Student: The target is a DUF4325 domain-containing protein from Pseudomonadota, possibly just one domain of it, and a helix at the site carries a cysteine right beside a glutamate. Its sequence is: MKPMMKTCNISIARDFSTVPAGRYATDGDVSGEVFRECLLRPVLLKGLQVTIDLDDTEGYGSSFLEEAFGGLVREGFTANQLKTMITFISHEDPSLIEEILTYIDDAQRNQH

The binder is a nanobody, which starts as: EVQLVESGGGLVQAGGSLRLSCVASGITVRGSLLAWYRQPPGNERDWVATIFRSRIFYADSVKGRFTVSRDNAKNTLYLQMNSLEPEDTATYYCWDYFNKIWGQGTLVTVSS

Backbone model:
């Protein structure tokens, strides 16, 4: 099999918002649901490898991160798919990567 | 009942322009998370652009050439396509995230 490898780079600060905040679309247009549905899920559905650069924002709330990434599991991705498809860059705060992976794993365990 | 009806496709020469329309019923385009996708002949469906409230996001392949807009009075989503290339040949679909509804599509053929 010959993989058709395409990569996509998403900088949350440059491509979405320097002040990401909120969980749902009803909370605002820089929320985790909006990021997931407008930028992240479309790329993942195409089968692209995605690098997500978390640097250069004013920080992240747990609701944003959990909805953006844990929410992908609720939308039908498996934790293994996401870990295979997504690479994180977080030089400013490497602990964000572990936090995100925890949300993905927790969402997977909560699936029925 | 929610329906999305695309129109405006046709045959156009490379370098030309077309404007596609997606007329909605059963929802209001103003409050909806809507997207344009396209399916080139013999290929998978590709994301083109997404709009939610004041936020509009484009695939890299169309940035600077395509523009999404809305006319709330006509409940219509538009895709203005400029500087068309043969690789833009596809059936174009609009999609409503909240209701998970696709339109029937409109064919765009770009000749060299």
């Amino acid at each position: 099999m010959k993989p058709m490898m395409k990569t996509c780079n998403i900088s949350i600060a440059r491509d979405f918002s320097t002040v990401p905040a909120g969980r749902y679309a009803t909370d605002g247009d820089v929320s985790g649901e909006v990021f997931r549905e407008c930028l992240l899920r479309p790329v993942l559905l195409k089968g692209l490898q995605v690098t997500i650069d978390l640097d250069d924002t004013e920080g992240y709330g747990s609701s944003f991160l959990e909805e953006a990434f844990g929410g992908l599991v609720r939308e039908g991705f498996t934790a293994n798919q996401l870990k295979t498809m997504i690479t994180f860059i977080s030089h400013e705060d490497p602990s964000l990567i572990e936090e995100i992976l925890t949300y993905i794993d927790d969402a997977q365990r909560n699936q029925h | 009942e929610v329906q999305l009806v695309e129109s405006g496709g046709g045959l156009v020469q490379a370098g030309g322009s077309l404007r596609l329309s997606c007329v909605a019923s059963g929802i209001t385009v103003r409050g909806s998370l809507l997207a344009w996708y396209r399916q080139p002949p013999g290929n998978e469906r590709d994301w083109v652009a997404t709009i939610f409230r004041s936020r509009i996001f484009y695939a890299d392949s169309v940035k600077g050439r395509f523009t999404v807009s809305r006319d709330n009075a006509k409940n219509t989503l538009y895709l203005q396509m400029n500087s068309l290339e043969p690789e833009d040949t596809a059936t174009y679909y609009c999609w409503d995230y909240f209701n998970k509804i696709w339109g029937q599509g409109t064919l765009v053929t770009v000749s060299s």

How do the two meet?

Tutor: That cysteine is Cys38, counting straight along each chain rather than by an antibody numbering scheme. The binder's Leu33, Thr50 and Phe57 all lie against it, while its Arg55 and Tyr97 form hydrogen bonds on either side of that cluster. All structures and effects here come from computation, not experiment. Each mutant is compared with the template, meaning the best design up to that point.

Student: What does Phe57Asn do? This CDR2 phenylalanine rests on the target's Phe16, Cys38 and Leu39.

Tutor: Predicted affinity falls sharply, and the mutant has no reliable binding position. Those three residues form a hydrophobic patch, which a small polar amide probably cannot cover as an aromatic ring does.

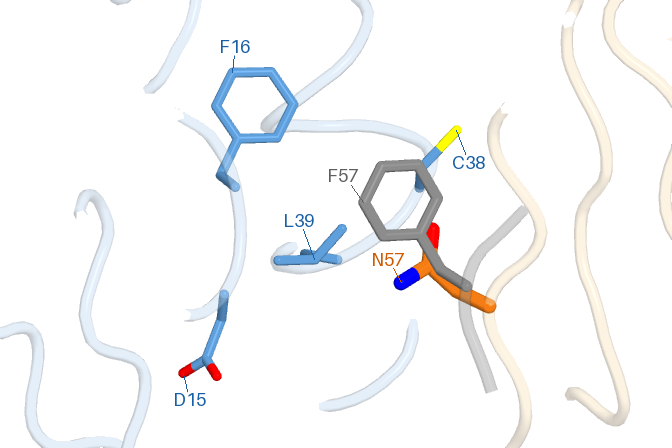
Phe57Asn near the target's Phe16, Cys38 and Leu39, with the old side chain gray, the new one orange and target residues blue. Only one of the repeated predictions is pictured each time, with dashes for its possible hydrogen bonds; only those that persist from model to model count as bonds in the text.

Student: In CDR3, Tyr97 hydrogen-bonds to the target's Glu33 and Arg36 and leans on Glu37. What about Tyr97Phe?

Tutor: It is predicted to be strongly deleterious, leaving the arrangement of the complex uncertain. Only the hydroxyl is removed, which suggests that its hydrogen bonds help anchor the ring among these charged residues.

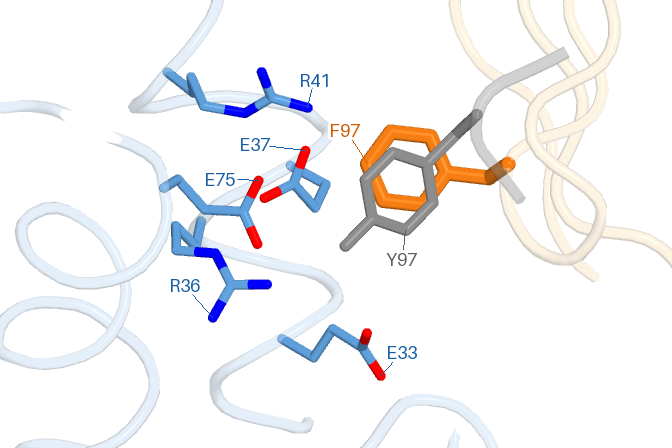
Tyr97Phe with the target's Glu33, Arg36 and Glu37.

Student: Its neighbour Phe98 only grazes the target's Ala25. How does Phe98Leu fare?

Tutor: There is a large drop in predicted affinity, and no dependable docking. So faint a contact hardly explains that. The ring may help hold CDR3 in shape.

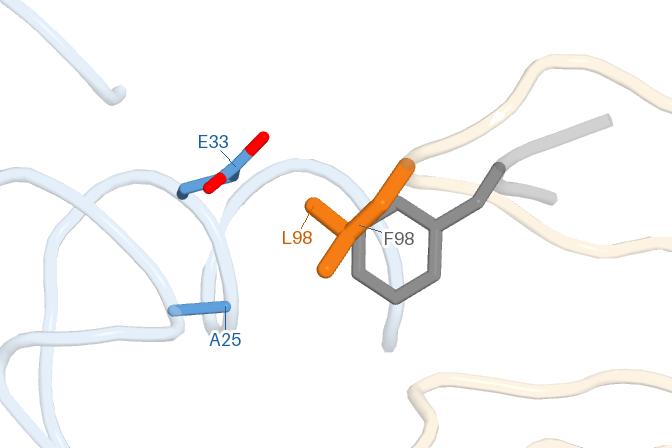
Phe98Leu beside the target's Ala25 and Glu33.

Student: The binder's Leu33, in CDR1, sits against the target's Glu37 and Cys38. What happens with Leu33Pro?

Tutor: Predicted affinity falls a long way, and the nanobody cannot be placed with confidence. Proline restricts the backbone and lacks an amide hydrogen, so it may distort the strand leading out of CDR1.

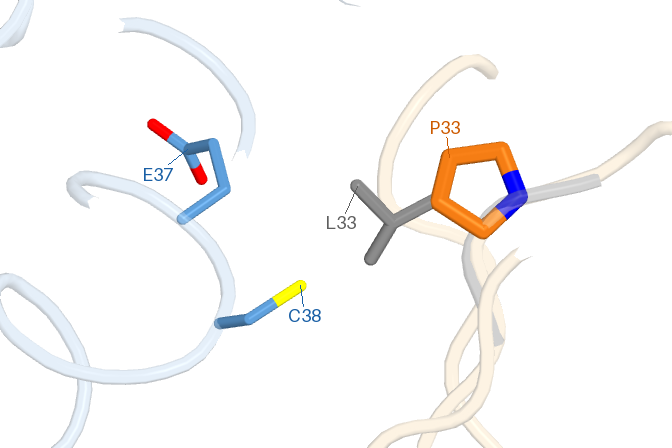
Leu33Pro overlaid on the template's pose, with the target's Glu37 and Cys38.

Student: And Arg53Tyr? That CDR2 arginine just brushes the target's Ala25, Thr26 and Gly28.

Tutor: The substitution is predicted to be highly deleterious, with no convincing model of the complex. The contacts offer little explanation, though a rigid ring may fit poorly where a flexible chain can bend aside.

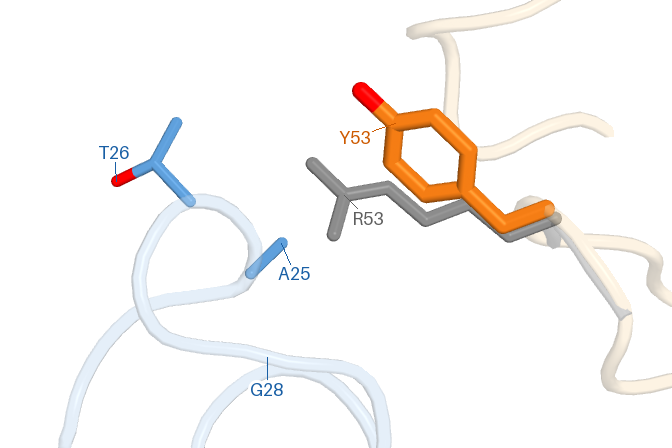
Arg53Tyr near the target's Ala25, Thr26 and Gly28.

Student: Phe52, also in CDR2, lies on the target's Ala25 and Val34. What does Phe52Met give?

Tutor: A steep fall in predicted affinity, and an unresolved binding position. Methionine is hydrophobic too, but its flexible chain probably makes a poor replacement for a broad, flat ring over these small side chains.

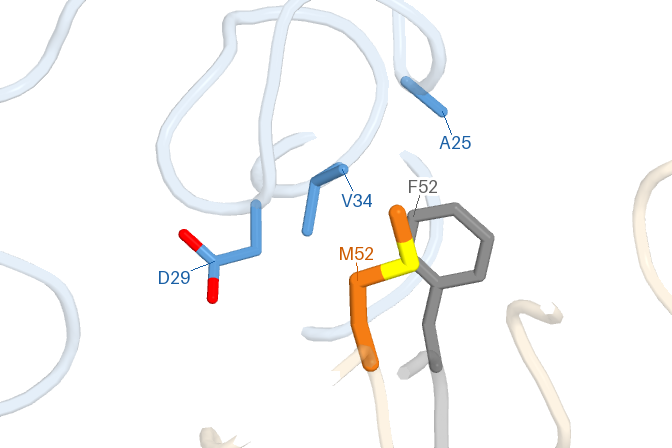
Phe52Met with the target's Ala25, Asp29 and Val34.

Student: Back at Tyr97, with its bonds to the target's Glu33 and Arg36, what about Tyr97Leu?

Tutor: Predicted affinity falls, though less than with phenylalanine. Leucine still rests on the target's Glu37 but makes neither hydrogen bond, which again points to the hydroxyl. The contacts do not reveal why it is the milder substitution.

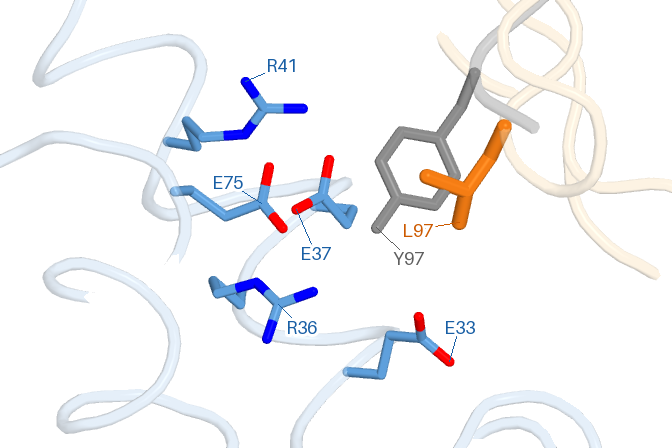
Tyr97Leu among the target's Glu33, Arg36 and Glu37.

Student: Suppose the leucine against the target's Glu37 and Cys38 becomes aromatic, as in Leu33Tyr?

Tutor: That is predicted to be severely deleterious, and no trustworthy complex emerges. The space beside the target's helix may be too tight for such a long, bulky side chain.

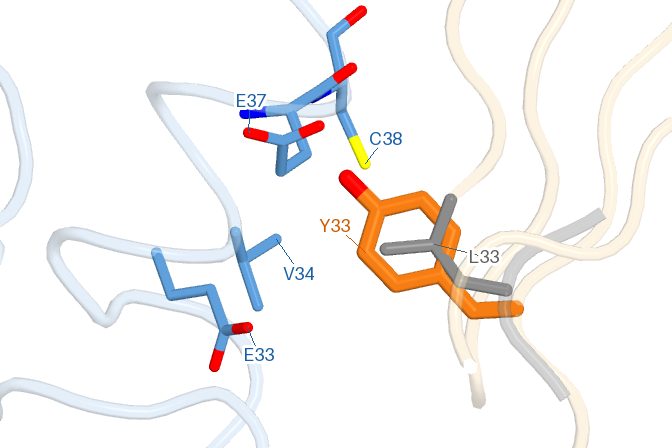
Leu33Tyr beside the target's Val34, Glu37 and Cys38.

Student: Arg55 in CDR2 hydrogen-bonds to the backbone of the target's Phe16 and Asp29, and also lies against Asp29. How does Arg55Tyr compare?

Tutor: Predicted affinity is much lower, and where the nanobody sits becomes unclear. Arginine can donate hydrogen bonds to several backbone carbonyls at once, and its charge suits an acidic neighbourhood. Tyrosine's single hydroxyl probably cannot do that job.

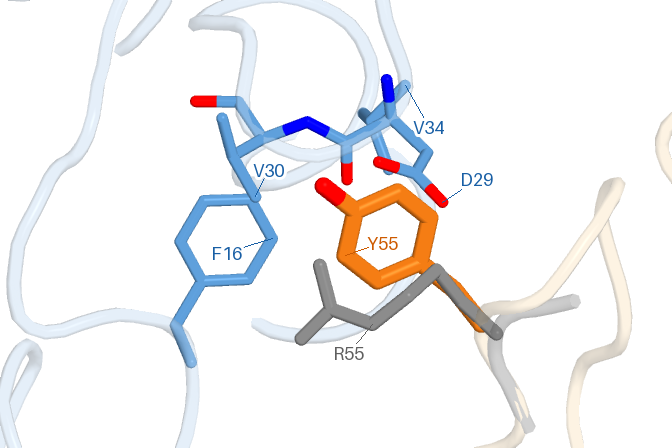
Arg55Tyr overlaid on the template's pose, with the target's Phe16, Asp29 and Val30.

Student: What if Phe98, with its light touch on the target's Ala25, grows larger through Phe98Trp?

Tutor: Here too the prediction is strongly deleterious, without a settled binding position. Since both leucine and tryptophan fare badly, the position seems to need phenylalanine's particular size and shape.

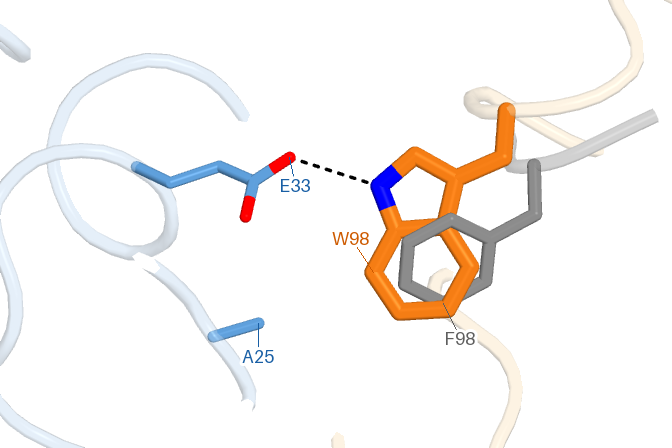
Phe98Trp near the target's Ala25 and Glu33.

Student: Trp95, at the base of CDR3, makes only glancing contact with the target's Arg41. What is the effect of Trp95Lys?

Tutor: Predicted affinity drops heavily, and the docking is unreliable. Lysine would bring a positive charge near that arginine, and losing the large ring may also deprive the binder's loops of support. Either could contribute.

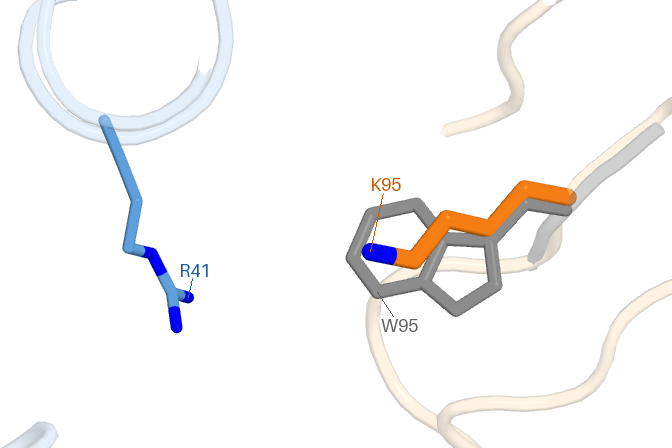
Trp95Lys with the target's Arg41.

Student: How about Phe52Leu, at the ring covering the target's Ala25 and Val34?

Tutor: It is predicted to be very deleterious, again giving no credible placement. Together with the methionine result, this suggests that hydrophobicity is not enough here and that the flat aromatic face matters.

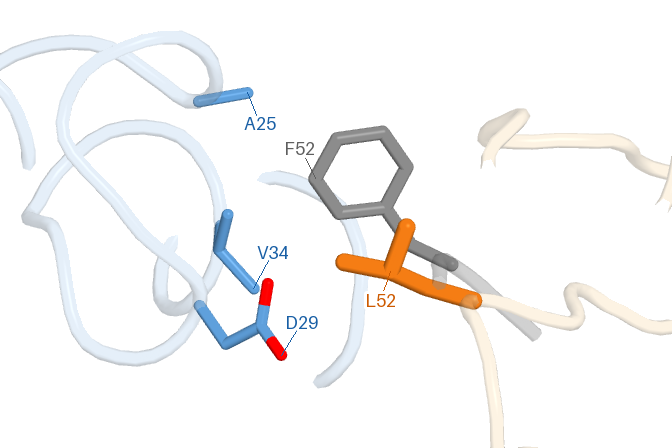
Phe52Leu beside the target's Ala25, Asp29 and Val34.

Student: And Leu33Ile, where the leucine meets the target's Glu37 and Cys38?

Tutor: Predicted affinity rises greatly, and this mutant becomes the template. Isoleucine only lightly touches the target's Ala25 and Cys38 in this model, so added contact does not explain the gain. Its branch next to the backbone favours strand geometry, and it may steady the binder without the distortion of proline or the bulk of tyrosine.

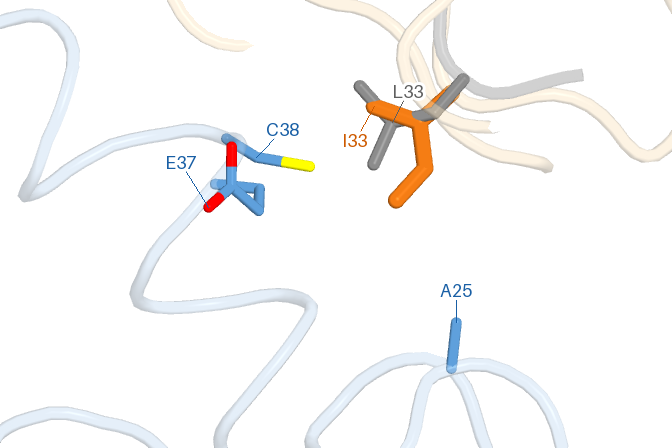
Leu33Ile with the target's Ala25, Glu37 and Cys38.

Student: In this template, Arg53 skims the target's Ala25, Gly28 and Asp29. What does Arg53Lys do?

Tutor: The substitution is predicted to be beneficial, and it joins Ile33 in the template. Lysine has no lasting contact with the target, so the reason is uncertain. Unlike tyrosine, it keeps the flexibility and positive charge, and its smaller tip may be easier to accommodate beside the target's loop.

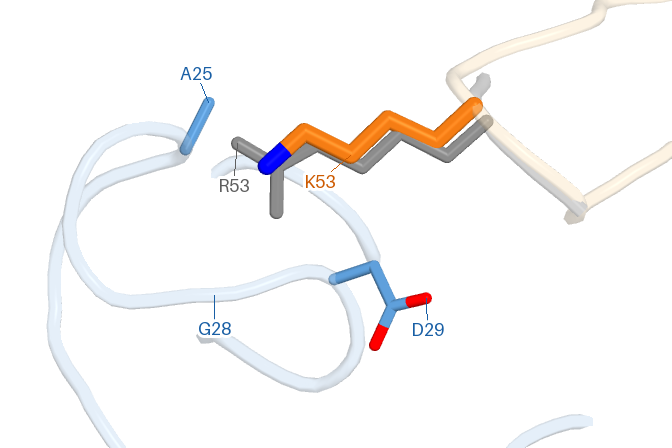
Arg53Lys near the target's Ala25, Gly28 and Asp29.

Student: Ala59, at the end of CDR2, scarcely reaches the target's Lys46. What about Ala59Phe?

Tutor: Predicted affinity rises, so Phe59 is carried forward too. The ring lies against the target's Lys46 and Leu48, although the binder's Arg55 stops packing against the target's Phe16. Lysine's hydrocarbon stem and the leucine offer a nonpolar surface, and covering it probably outweighs that loss.

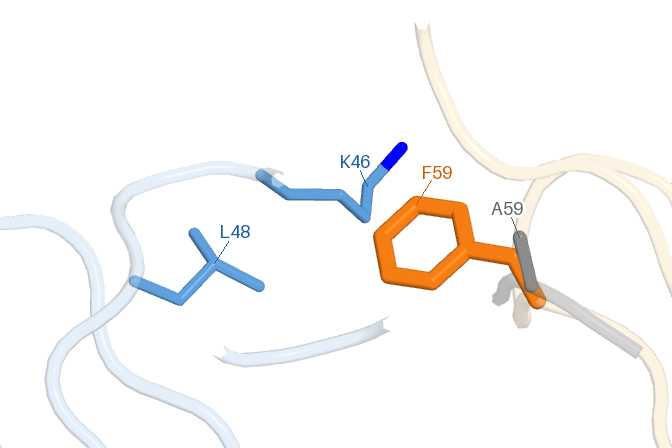
Ala59Phe with the target's Lys46 and Leu48.

Student: Thr50 in CDR2 sits against the target's Cys38. How does Thr50Trp turn out?

Tutor: It is predicted to be strongly deleterious. Tryptophan still contacts the cysteine, but the binder's Arg55 loses its hydrogen bond to the backbone of the target's Asp29. Tyr97 also loses its bond to the target's Arg36 and its packing on Glu33. A large ring in the middle of the interface probably shifts the partners enough to disturb both flanks.

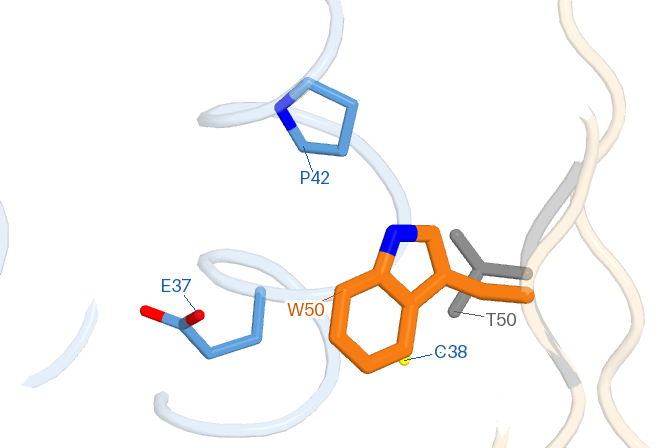
Thr50Trp beside the target's Glu37, Cys38 and Pro42.

Student: In the template, Tyr97 bonds to the target's Glu33 and Arg36 and lies along Glu33 and Glu37. What happens with Tyr97Lys?

Tutor: Predicted affinity falls, and the tyrosine stays. Lysine keeps contact with the target's Glu37, but it loses both hydrogen bonds and puts its charge close to the similarly charged Arg36. This patch mixes acids with bases, so it seems to suit a neutral hydroxyl that can both donate and accept, which none of the three replacements has.

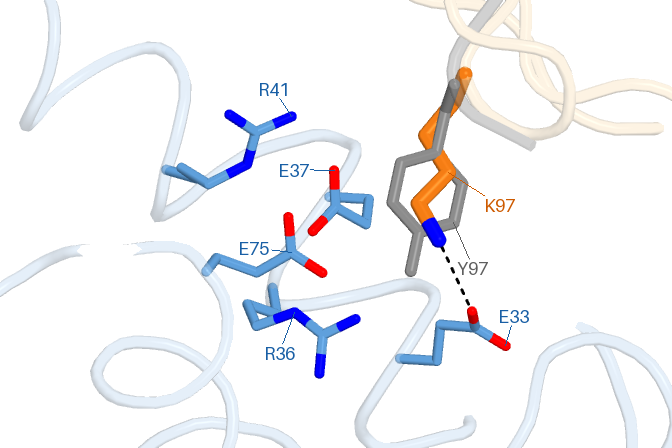
Tyr97Lys among the target's Glu33, Arg36 and Glu37.

Student: Which design comes out best overall?

Tutor: Leu33Ile/Arg53Lys/Ala59Phe, whose predicted affinity is far above the starting nanobody's and whose interface is modelled with confidence. Its sequence is: EVQLVESGGGLVQAGGSLRLSCVASGITVRGSILAWYRQPPGNERDWVATIFKSRIFYFDSVKGRFTVSRDNAKNTLYLQMNSLEPEDTATYYCWDYFNKIWGQGTLVTVSS

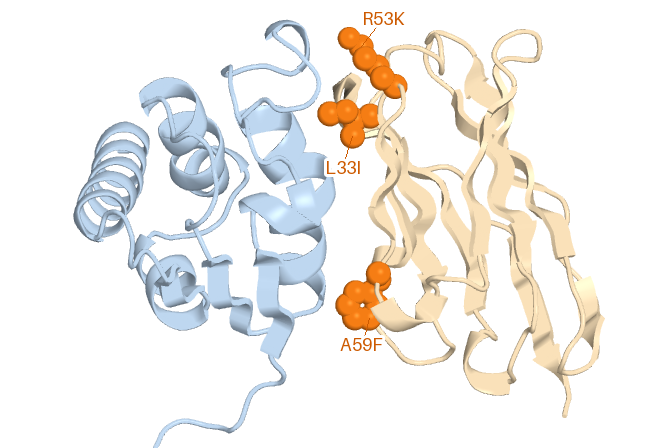
The whole final complex, with the target pale blue, the binder pale orange and the side chains that differ from the start as orange spheres.

Student: So what does this target want from a binder?

Tutor: The predictions favour compact side chains against the target's Cys38, namely the binder's Ile33 and Thr50, with aromatic rings around them. Phe57 covers the target's Phe16, Cys38 and Leu39, Phe52 covers Ala25, Asp29 and Val34, and Phe98 meets Ala25. Phe59 extends the interface to the target's Lys46 and Leu48. In the framework, Trp47 rests on the target's Pro42, Val43 and Lys46, and the binder's Asp46 forms a salt bridge with that lysine, though no mutant tests either position.

The favoured polar anchors are Arg55, for the backbone of the target's Phe16 and Asp29, and Tyr97, for its Glu33 and Arg36. At the edge, binder position 53 does best with lysine and poorly with tyrosine.

The predictions argue against bulky rings at binder positions 33 and 50, proline at 33, and lysine near the target's Arg36 or Arg41. They also disfavour trading the interface phenylalanines for aliphatic or polar side chains, or enlarging Phe98. Even residues with little target contact, such as Trp95, should not be assumed free to change.